# Design review: a nanobody against an AlpA-family transcriptional regulator

The surface covered by this nanobody spans helices and a neighbouring pair of strands on an AlpA-family transcriptional regulator from Alphaproteobacteria. It mixes basic side chains with exposed aromatic and aliphatic ones.

Target sequence: MDHYSSADDQFLPARKVWERYGVTSMTLHRWLADTAKDFPAPHYIAKRRYWRLADLIAWEQARPRKAA

Starting nanobody (VHH): ELQLVESGGGLVQAGGSLTVSCAASGRTSSIDYMGWSRQAPGKERELVAGIDRDGDAYYADTVKGRFTISRDNAKNTLYLQMNSLKPEDTAMYYCAAFRIDSNGDELVYWGQGTQVTVSG

Predicted starting complex, target first:
Amino acid sequence: MDHYSSADDQFLPARKVWERYGVTSMTLHRWLADTAKDFPAPHYIAKRRYWRLADLIAWEQARPRKAA
Amino acid sequence: ELQLVESGGGLVQAGGSLTVSCAASGRTSSIDYMGWSRQAPGKERELVAGIDRDGDAYYADTVKGRFTISRDNAKNTLYLQMNSLKPEDTAMYYCAAFRIDSNGDELVYWGQGTQVTVSG
């Protein structure tokens, strides 16, 4: 377990997030509207969306793969 | 810079219909997709609908079948037609525009919001 790594402090910009899951920016946006998906909410900083990497990892562990 | 201005909010009876609009100005040719979000008092902002550059739309489950998103690219205007309105649709409705810059990074622009109140 790498709980002290910079992963808890790492934020991924939106592009890195949709690339991580092999989807488009629009698909990522659709995930945020889908309550059954329970995808982590972004943080908005200076007109950009960011996700905490730790939140993404937690979501991945709770779900086997992104939904199609 | 890109600016978004919502309009068309108001008071409507349950079961009624209302259209809200979002006029985009400034660097509008750089918009990749747009959408609507809403926030009710005491609740988190939720995505309602989105539409991409090709016109492909999606909707939150809570509004699917009742709301229709559309845009007029010539006027740089986004619309949300809301039918069969319910009191739980009461919220501030925000327009958002998303632009992918030359580095492939996303920029998000928000309007000020327009209030929709459904009584009934």
């Amino acid at each position: 377990m790498d709980h002290y790594s910079s992963a808890d402090d790492q934020f991924l910009p939106a592009r890195k997030v949709w690339e991580r899951y092999g989807v488009t920016s629009m698909t990522l946006h659709r995930w945020l509207a889908d309550t059954a998906k329970d995808f982590p909410a972004p943080h908005y900083i200076a007109k950009r969306r960011y996700w905490r990497l730790a939140d993404l990892i937690a979501w991945e562990q709770a779900r086997p793969r992104k939904a199609a | 810079e890109l600016q978004l201005v919502e309009s068309g909010g108001g008071l409507v009876q349950a079961g009624g219909s209302l259209t809200v609009s979002c006029a985009a100005s400034g660097r509008t040719s750089s918009i990749d997709y747009m959408g609507w979000s809403r926030q009710a008092p005491g609740k988190e902002r939720e995505l309602v609908a989105g539409i991409d550059r090709d016109g492909d739309a999606y909707y939150a489950d809570t509004v699917k079948g009742r709301f229709t998103i559309s845009r007029d690219n010539a006027k740089n205007t986004l619309y949300l037609q809301m039918n069969s309105l319910k009191p739980e649709d009461t919220a501030m409705y925000y327009c958002a525009a998303f632009r992918i810059d030359s580095n492939g990074d996303e920029l998000v622009y928000w309007g000020q919001g327009t209030q929709v109140t459904v009584s009934g």

All structures and binding outcomes here were predicted by computer, not measured. Residues are numbered sequentially along each chain, without an antibody numbering scheme.

At the start, the binder's Y33, L47, D52 and Y58 lay along the target's helix from S25 to A33. CDR3 reached a second helix at target A14, R15 and W18, and the strand region from Y44 to R49. Each design was compared with the best so far, called the working design.

## 1. D56Y

D56Y appeared inconsequential for predicted binding and was not kept. The CDR2 aspartate had only grazed target M26 and R30. Tyrosine rested against R30, but binder Y33 and E106 lost their hydrogen bonds to target S25, perhaps cancelling any benefit.

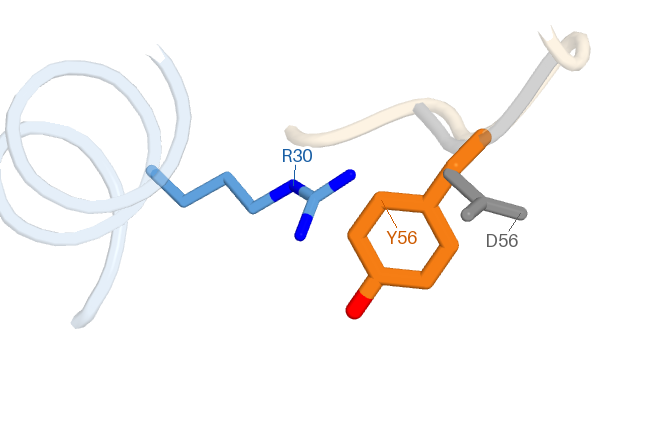
D56Y beside target R30, with the old binder overlaid on the new pose (old side chain gray, new orange, target residues blue). Each close-up shows one of several predicted models, with close polar atoms joined by dashes; the description keeps to bonds found in a majority of the models.

## 2. F98E/E106Y

For F98E/E106Y, the result was a loss of predicted binding. In CDR3, F98 had leaned on target H29 and R49, while E106 had touched A14 and W18, hydrogen-bonded to S25 and formed a salt bridge with R49. The variant could not be placed reliably, and either edit could have been responsible.

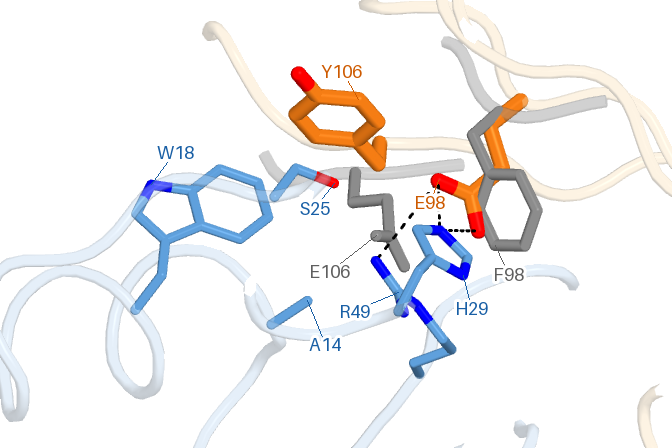
F98E/E106Y with target A14, W18, S25, H29 and R49.

## 3. D101V/D105A

D101V/D105A was predicted to be a far worse binder than the working design. These CDR3 aspartates had formed salt bridges, D101 with target R48 and D105 with R15. Nonpolar side chains cannot pair with arginine in that way, which may explain why no dependable pose emerged.

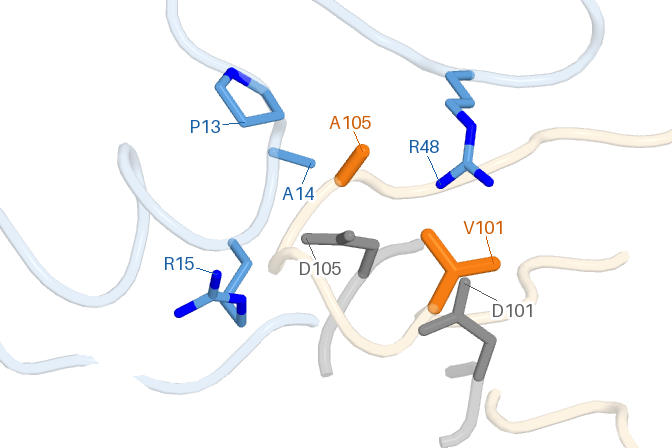
D101V/D105A overlaid on the earlier pose, near target R15 and R48.

## 4. F98Y

The F98Y mutant was expected to bind more avidly and became the working design. Tyrosine preserved the ring's packing against target H29 and R49 while adding a hydroxyl. Nearby, binder E106 gained a hydrogen bond to H29 and binder Y33 lost one to R49, so the benefit may have been indirect.

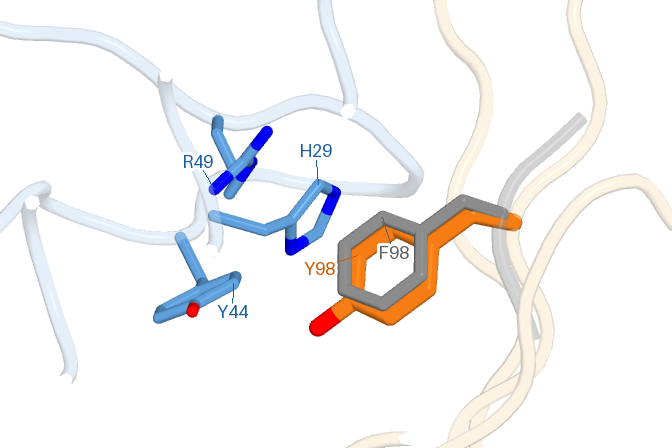
F98Y with target H29, Y44 and R49.

## 5. Y109E

Y109E appeared detrimental to predicted binding. The new CDR3 glutamate still lay against target K47 and added a salt bridge to it. However, binder Y98 lost its packing on R49, V108 its packing on K47, and E106 its hydrogen bond to S25. Those losses apparently outweighed the new charge pair.

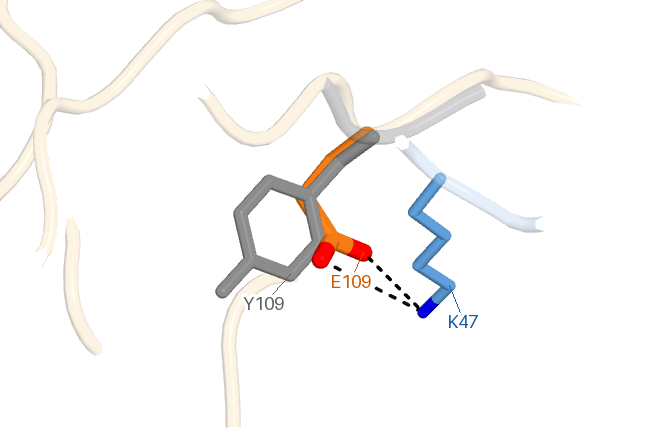
Y109E beside target K47.

## 6. D105S

Modelled binding for D105S showed a large loss relative to the working design, and the pose was uncertain. Aspartate had packed against target R15 and formed a salt bridge with it. Serine is polar but shorter and neutral, suggesting that polarity alone was not enough here.

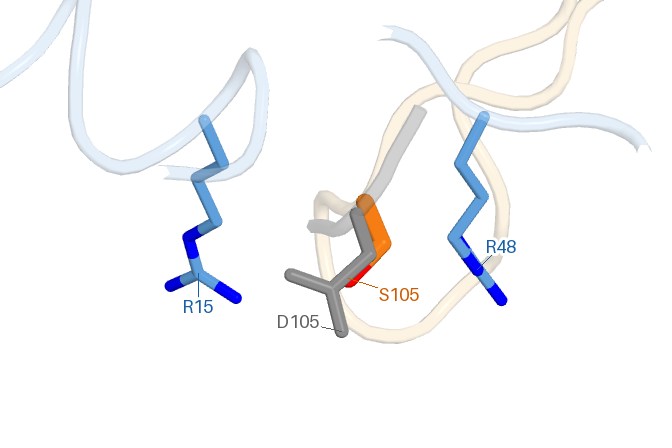
D105S with target R15 and R48.

## 7. Y59F/D105W

Y59F/D105W was a far worse binder in the prediction, with no trustworthy placement. Y59 in CDR2 had only brushed target A33, whereas tryptophan at 105 removed the charge facing R15. Given D105S, the latter was the likelier cause, although Y59F was never tested alone.

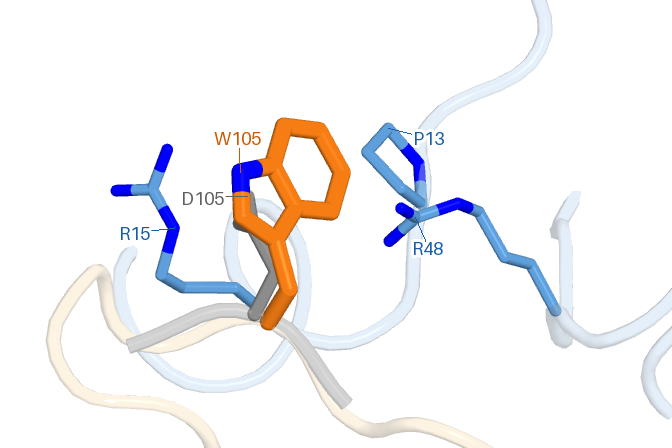
D105W overlaid on the earlier pose, near target P13, R15 and R48.

## 8. V108Y

The V108Y mutant was expected to bind less avidly than the working design. The CDR3 valine had nestled against target Y44, K47 and R48. Tyrosine kept the backbone hydrogen bond to K47 but packed against H29, Y44 and R49 instead. A compact side chain seemed to suit this strand region better.

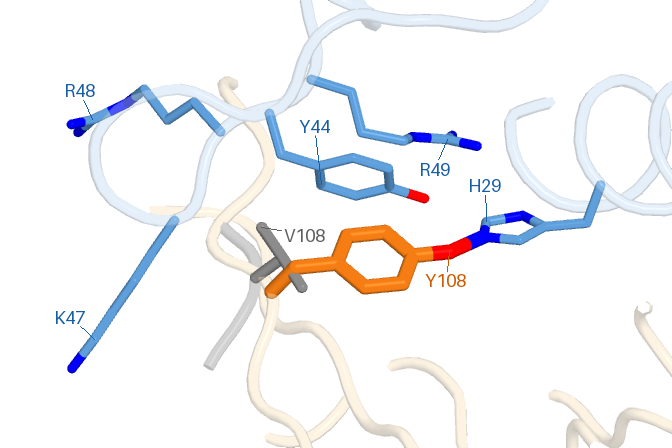
V108Y with target H29, Y44, K47, R48 and R49.

## 9. Y98E

Y98E appeared harmful to computed binding and left the pose unresolved. Glutamate could in principle pair with target R49, but it removed the ring lying against H29 and R49. Aromatic packing probably mattered more here than complementary charge.

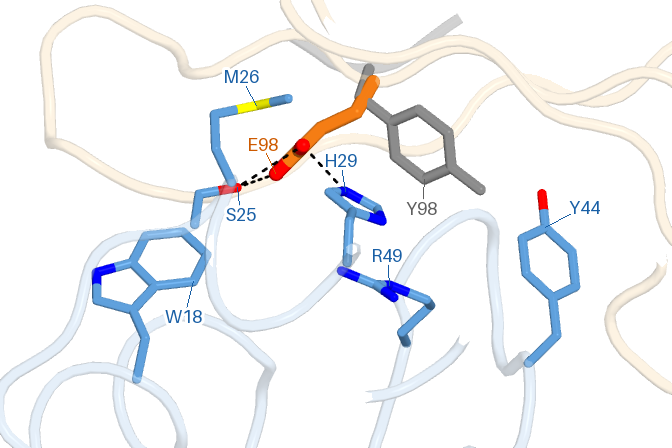
Y98E amid target residues including H29, Y44 and R49.

## 10. G104W/V108Q

For G104W/V108Q, predicted binding fell steeply, and no reliable complex emerged. Tryptophan added bulk where the CDR3 glycine had skimmed target R15 and W18, and glutamine put a polar group into valine's site by Y44. Crowding and lost packing were both plausible, but could not be separated.

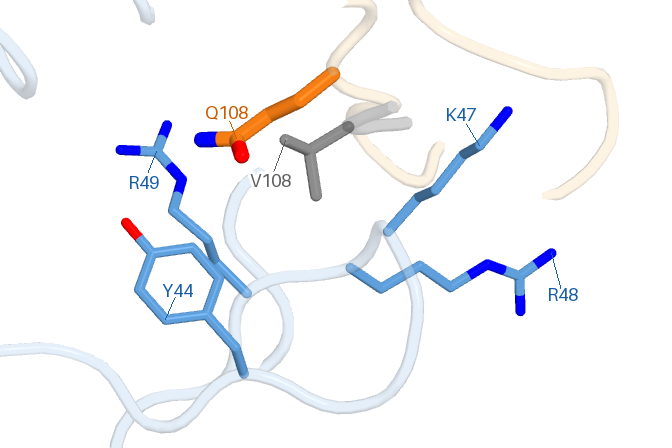
V108Q with target Y44, K47, R48 and R49.

## 11. G104E/E106Y

G104E/E106Y was modelled as a much poorer binder than the working design, with an uncertain pose. E106 had hydrogen-bonded to target S25 and H29 and formed a salt bridge with R49, which tyrosine cannot reproduce. A new acid at 104, near target R15, did not compensate and may have carried its own cost.

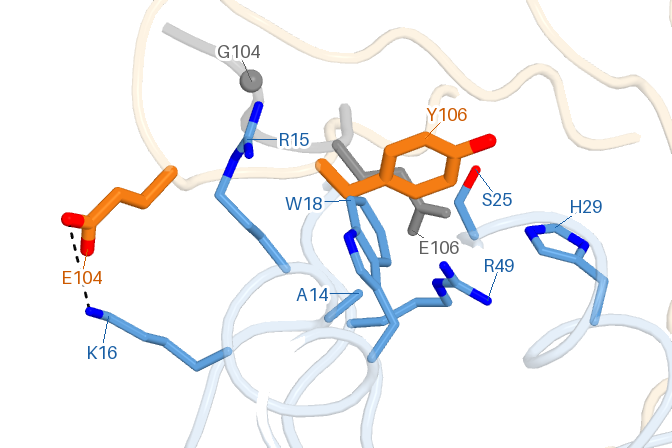
G104E/E106Y amid target residues including R15, W18, S25, H29 and R49.

## 12. G104T/E106R

The G104T/E106R mutant was expected to bind far less avidly and could not be positioned with confidence. Arginine reversed the charge facing target R49, making repulsion a likely factor. The branched threonine may also have strained the loop near R15.

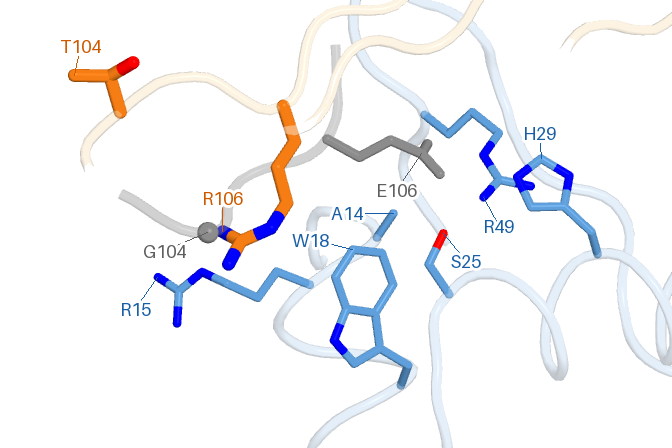
G104T/E106R overlaid on the earlier pose, near target R15, W18, H29 and R49.

## 13. Y33V/G104A

Y33V/G104A appeared beneficial to predicted binding, and both edits joined F98Y in the working design. In CDR1, tyrosine had contacted target M26 and H29, while the smaller valine touched only H29. A104 made a backbone hydrogen bond to R15, and binder E106 lost its bonds to S25 and H29. This comparison alone could not credit either edit.

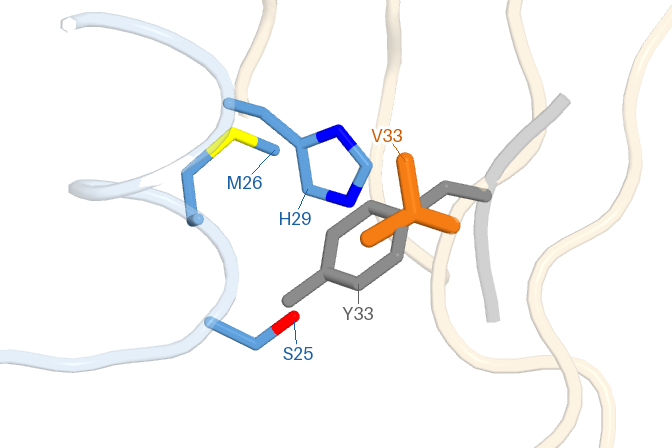
Y33V with target S25, M26 and H29.

## 14. Y98F

Computed binding for the Y98F reversion showed a large loss, with no convincing pose. The edit removed only the hydroxyl from the ring lying against target H29 and R49. This agreed with design 4, though the contacts did not explain the size of the effect.

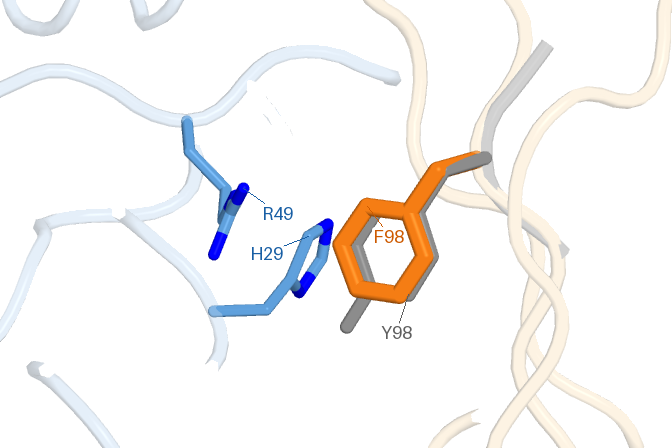
Y98F overlaid on the earlier pose, beside target H29 and R49.

## 15. V33Y

V33Y was predicted to be a far worse binder than the working design. Where valine had touched only target H29, tyrosine reached S25 and M26 too and hydrogen-bonded to R49. Binder L47 and I100 also gained packing. The added contacts did not explain the loss, but the reversion isolated valine as the preferred residue with A104 present.

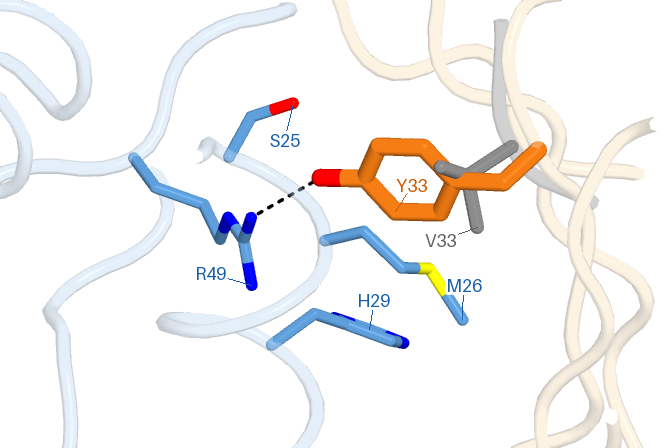
V33Y with target S25, M26, H29 and R49.

## 16. Y58H

The Y58H mutant was expected to bind much less avidly, and its placement was doubtful. The CDR2 tyrosine had stretched across target M26, H29, R30 and A33. Histidine, smaller and more polar, probably covered that helical face less well.

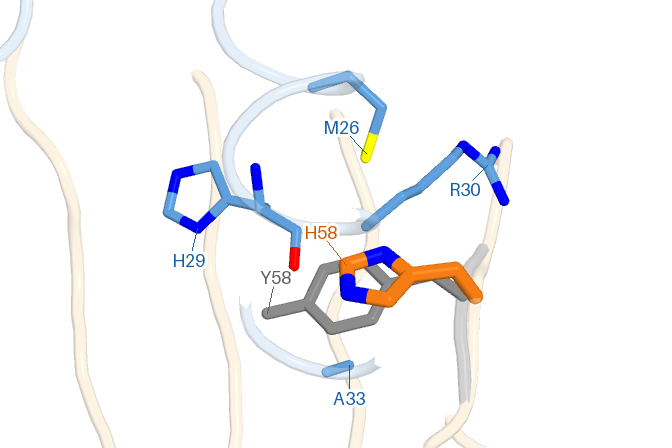
Y58H overlaid on the earlier pose, with target M26, H29, R30 and A33.

## 17. Y58D/Y98I

Y58D/Y98I appeared severely detrimental to modelled binding and gave no dependable pose. It removed two rings that had met target H29, leaving a short acid and a branched aliphatic side chain. The result fitted the single edits at both positions, without showing each one's share.

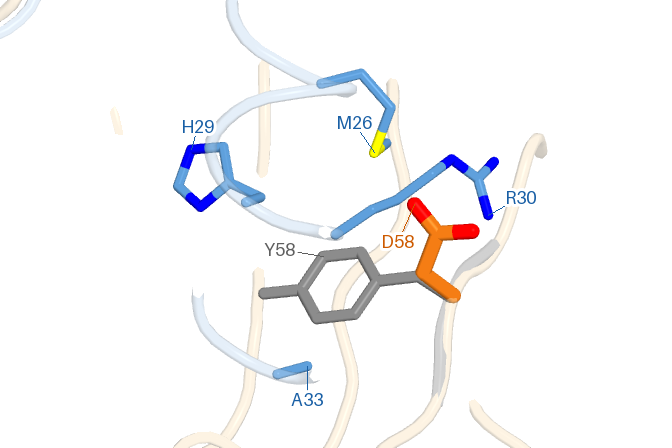
Y58D overlaid on the earlier pose, with target M26, H29, R30 and A33.

## 18. Y98D

For Y98D, the result was a large loss of predicted binding and an unsettled pose. As with glutamate in design 9, an acid seemed unable to replace the ring against target H29 and R49.

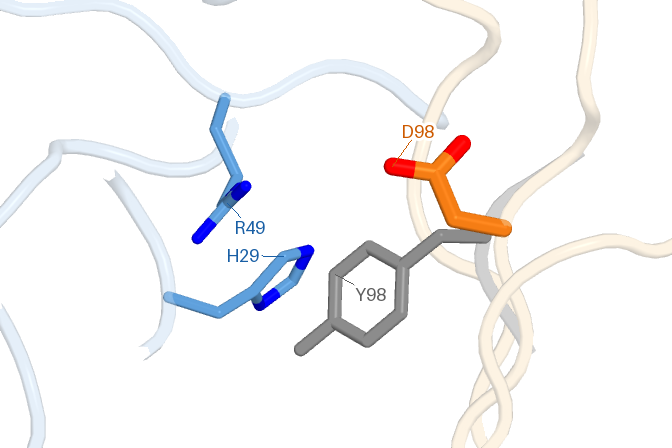
Y98D overlaid on the earlier pose, beside target H29 and R49.

## 19. L107W

L107W was a better binder in the prediction and was carried forward. The CDR3 leucine had contacted target R48, whereas tryptophan covered both K47 and R48. Binder D101 lost its salt bridge to R48, and A104 its backbone bond to R15. The broad indole ring, well suited to lying along lysine and arginine side chains, may have more than compensated.

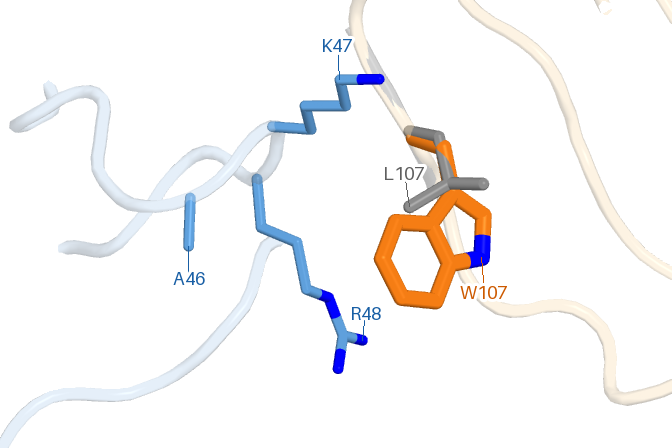
L107W with target A46, K47 and R48.

## What this target wants from a binder

The best design overall was Y33V/F98Y/G104A/L107W. Its predicted binding was far better than that of the start, and its interface was modelled with moderate confidence.

Final sequence: ELQLVESGGGLVQAGGSLTVSCAASGRTSSIDVMGWSRQAPGKERELVAGIDRDGDAYYADTVKGRFTISRDNAKNTLYLQMNSLKPEDTAMYYCAAYRIDSNADEWVYWGQGTQVTVSG

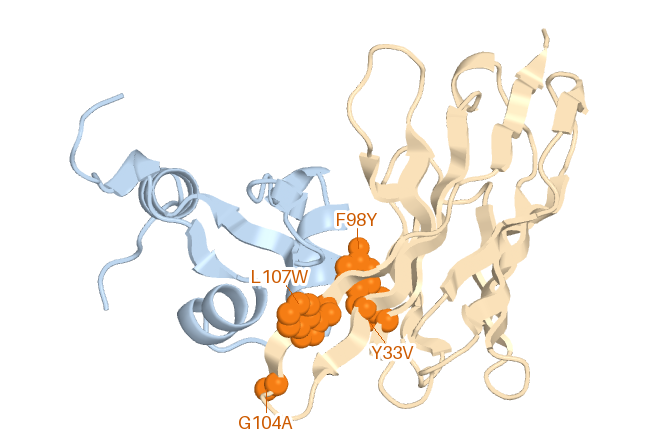
The final complex, with the target pale blue, the binder pale orange and side chains that differ from the start as orange spheres.

On the helix around target H29, the predictions favored tyrosine at binder positions 58 and 98, with the smaller valine at 33. They also favored two CDR3 acids: D105, which finally paired with target R15 and R48, and E106, which paired with R49. The evidence was firmer for D105, since E106 was only changed alongside other residues.

Along the target's strand region, the predictions preferred a broad aromatic at binder position 107, a compact valine at 108 with its backbone bonded to target K47, and tyrosine at 109. Position 104 accommodated glycine or alanine, while larger residues appeared only in paired edits that fared badly.

The predictions argued against removing the acids at 105 and 106, replacing the tyrosines at 58 and 98, or trading an aromatic ring for an acid simply because a basic target residue lay nearby.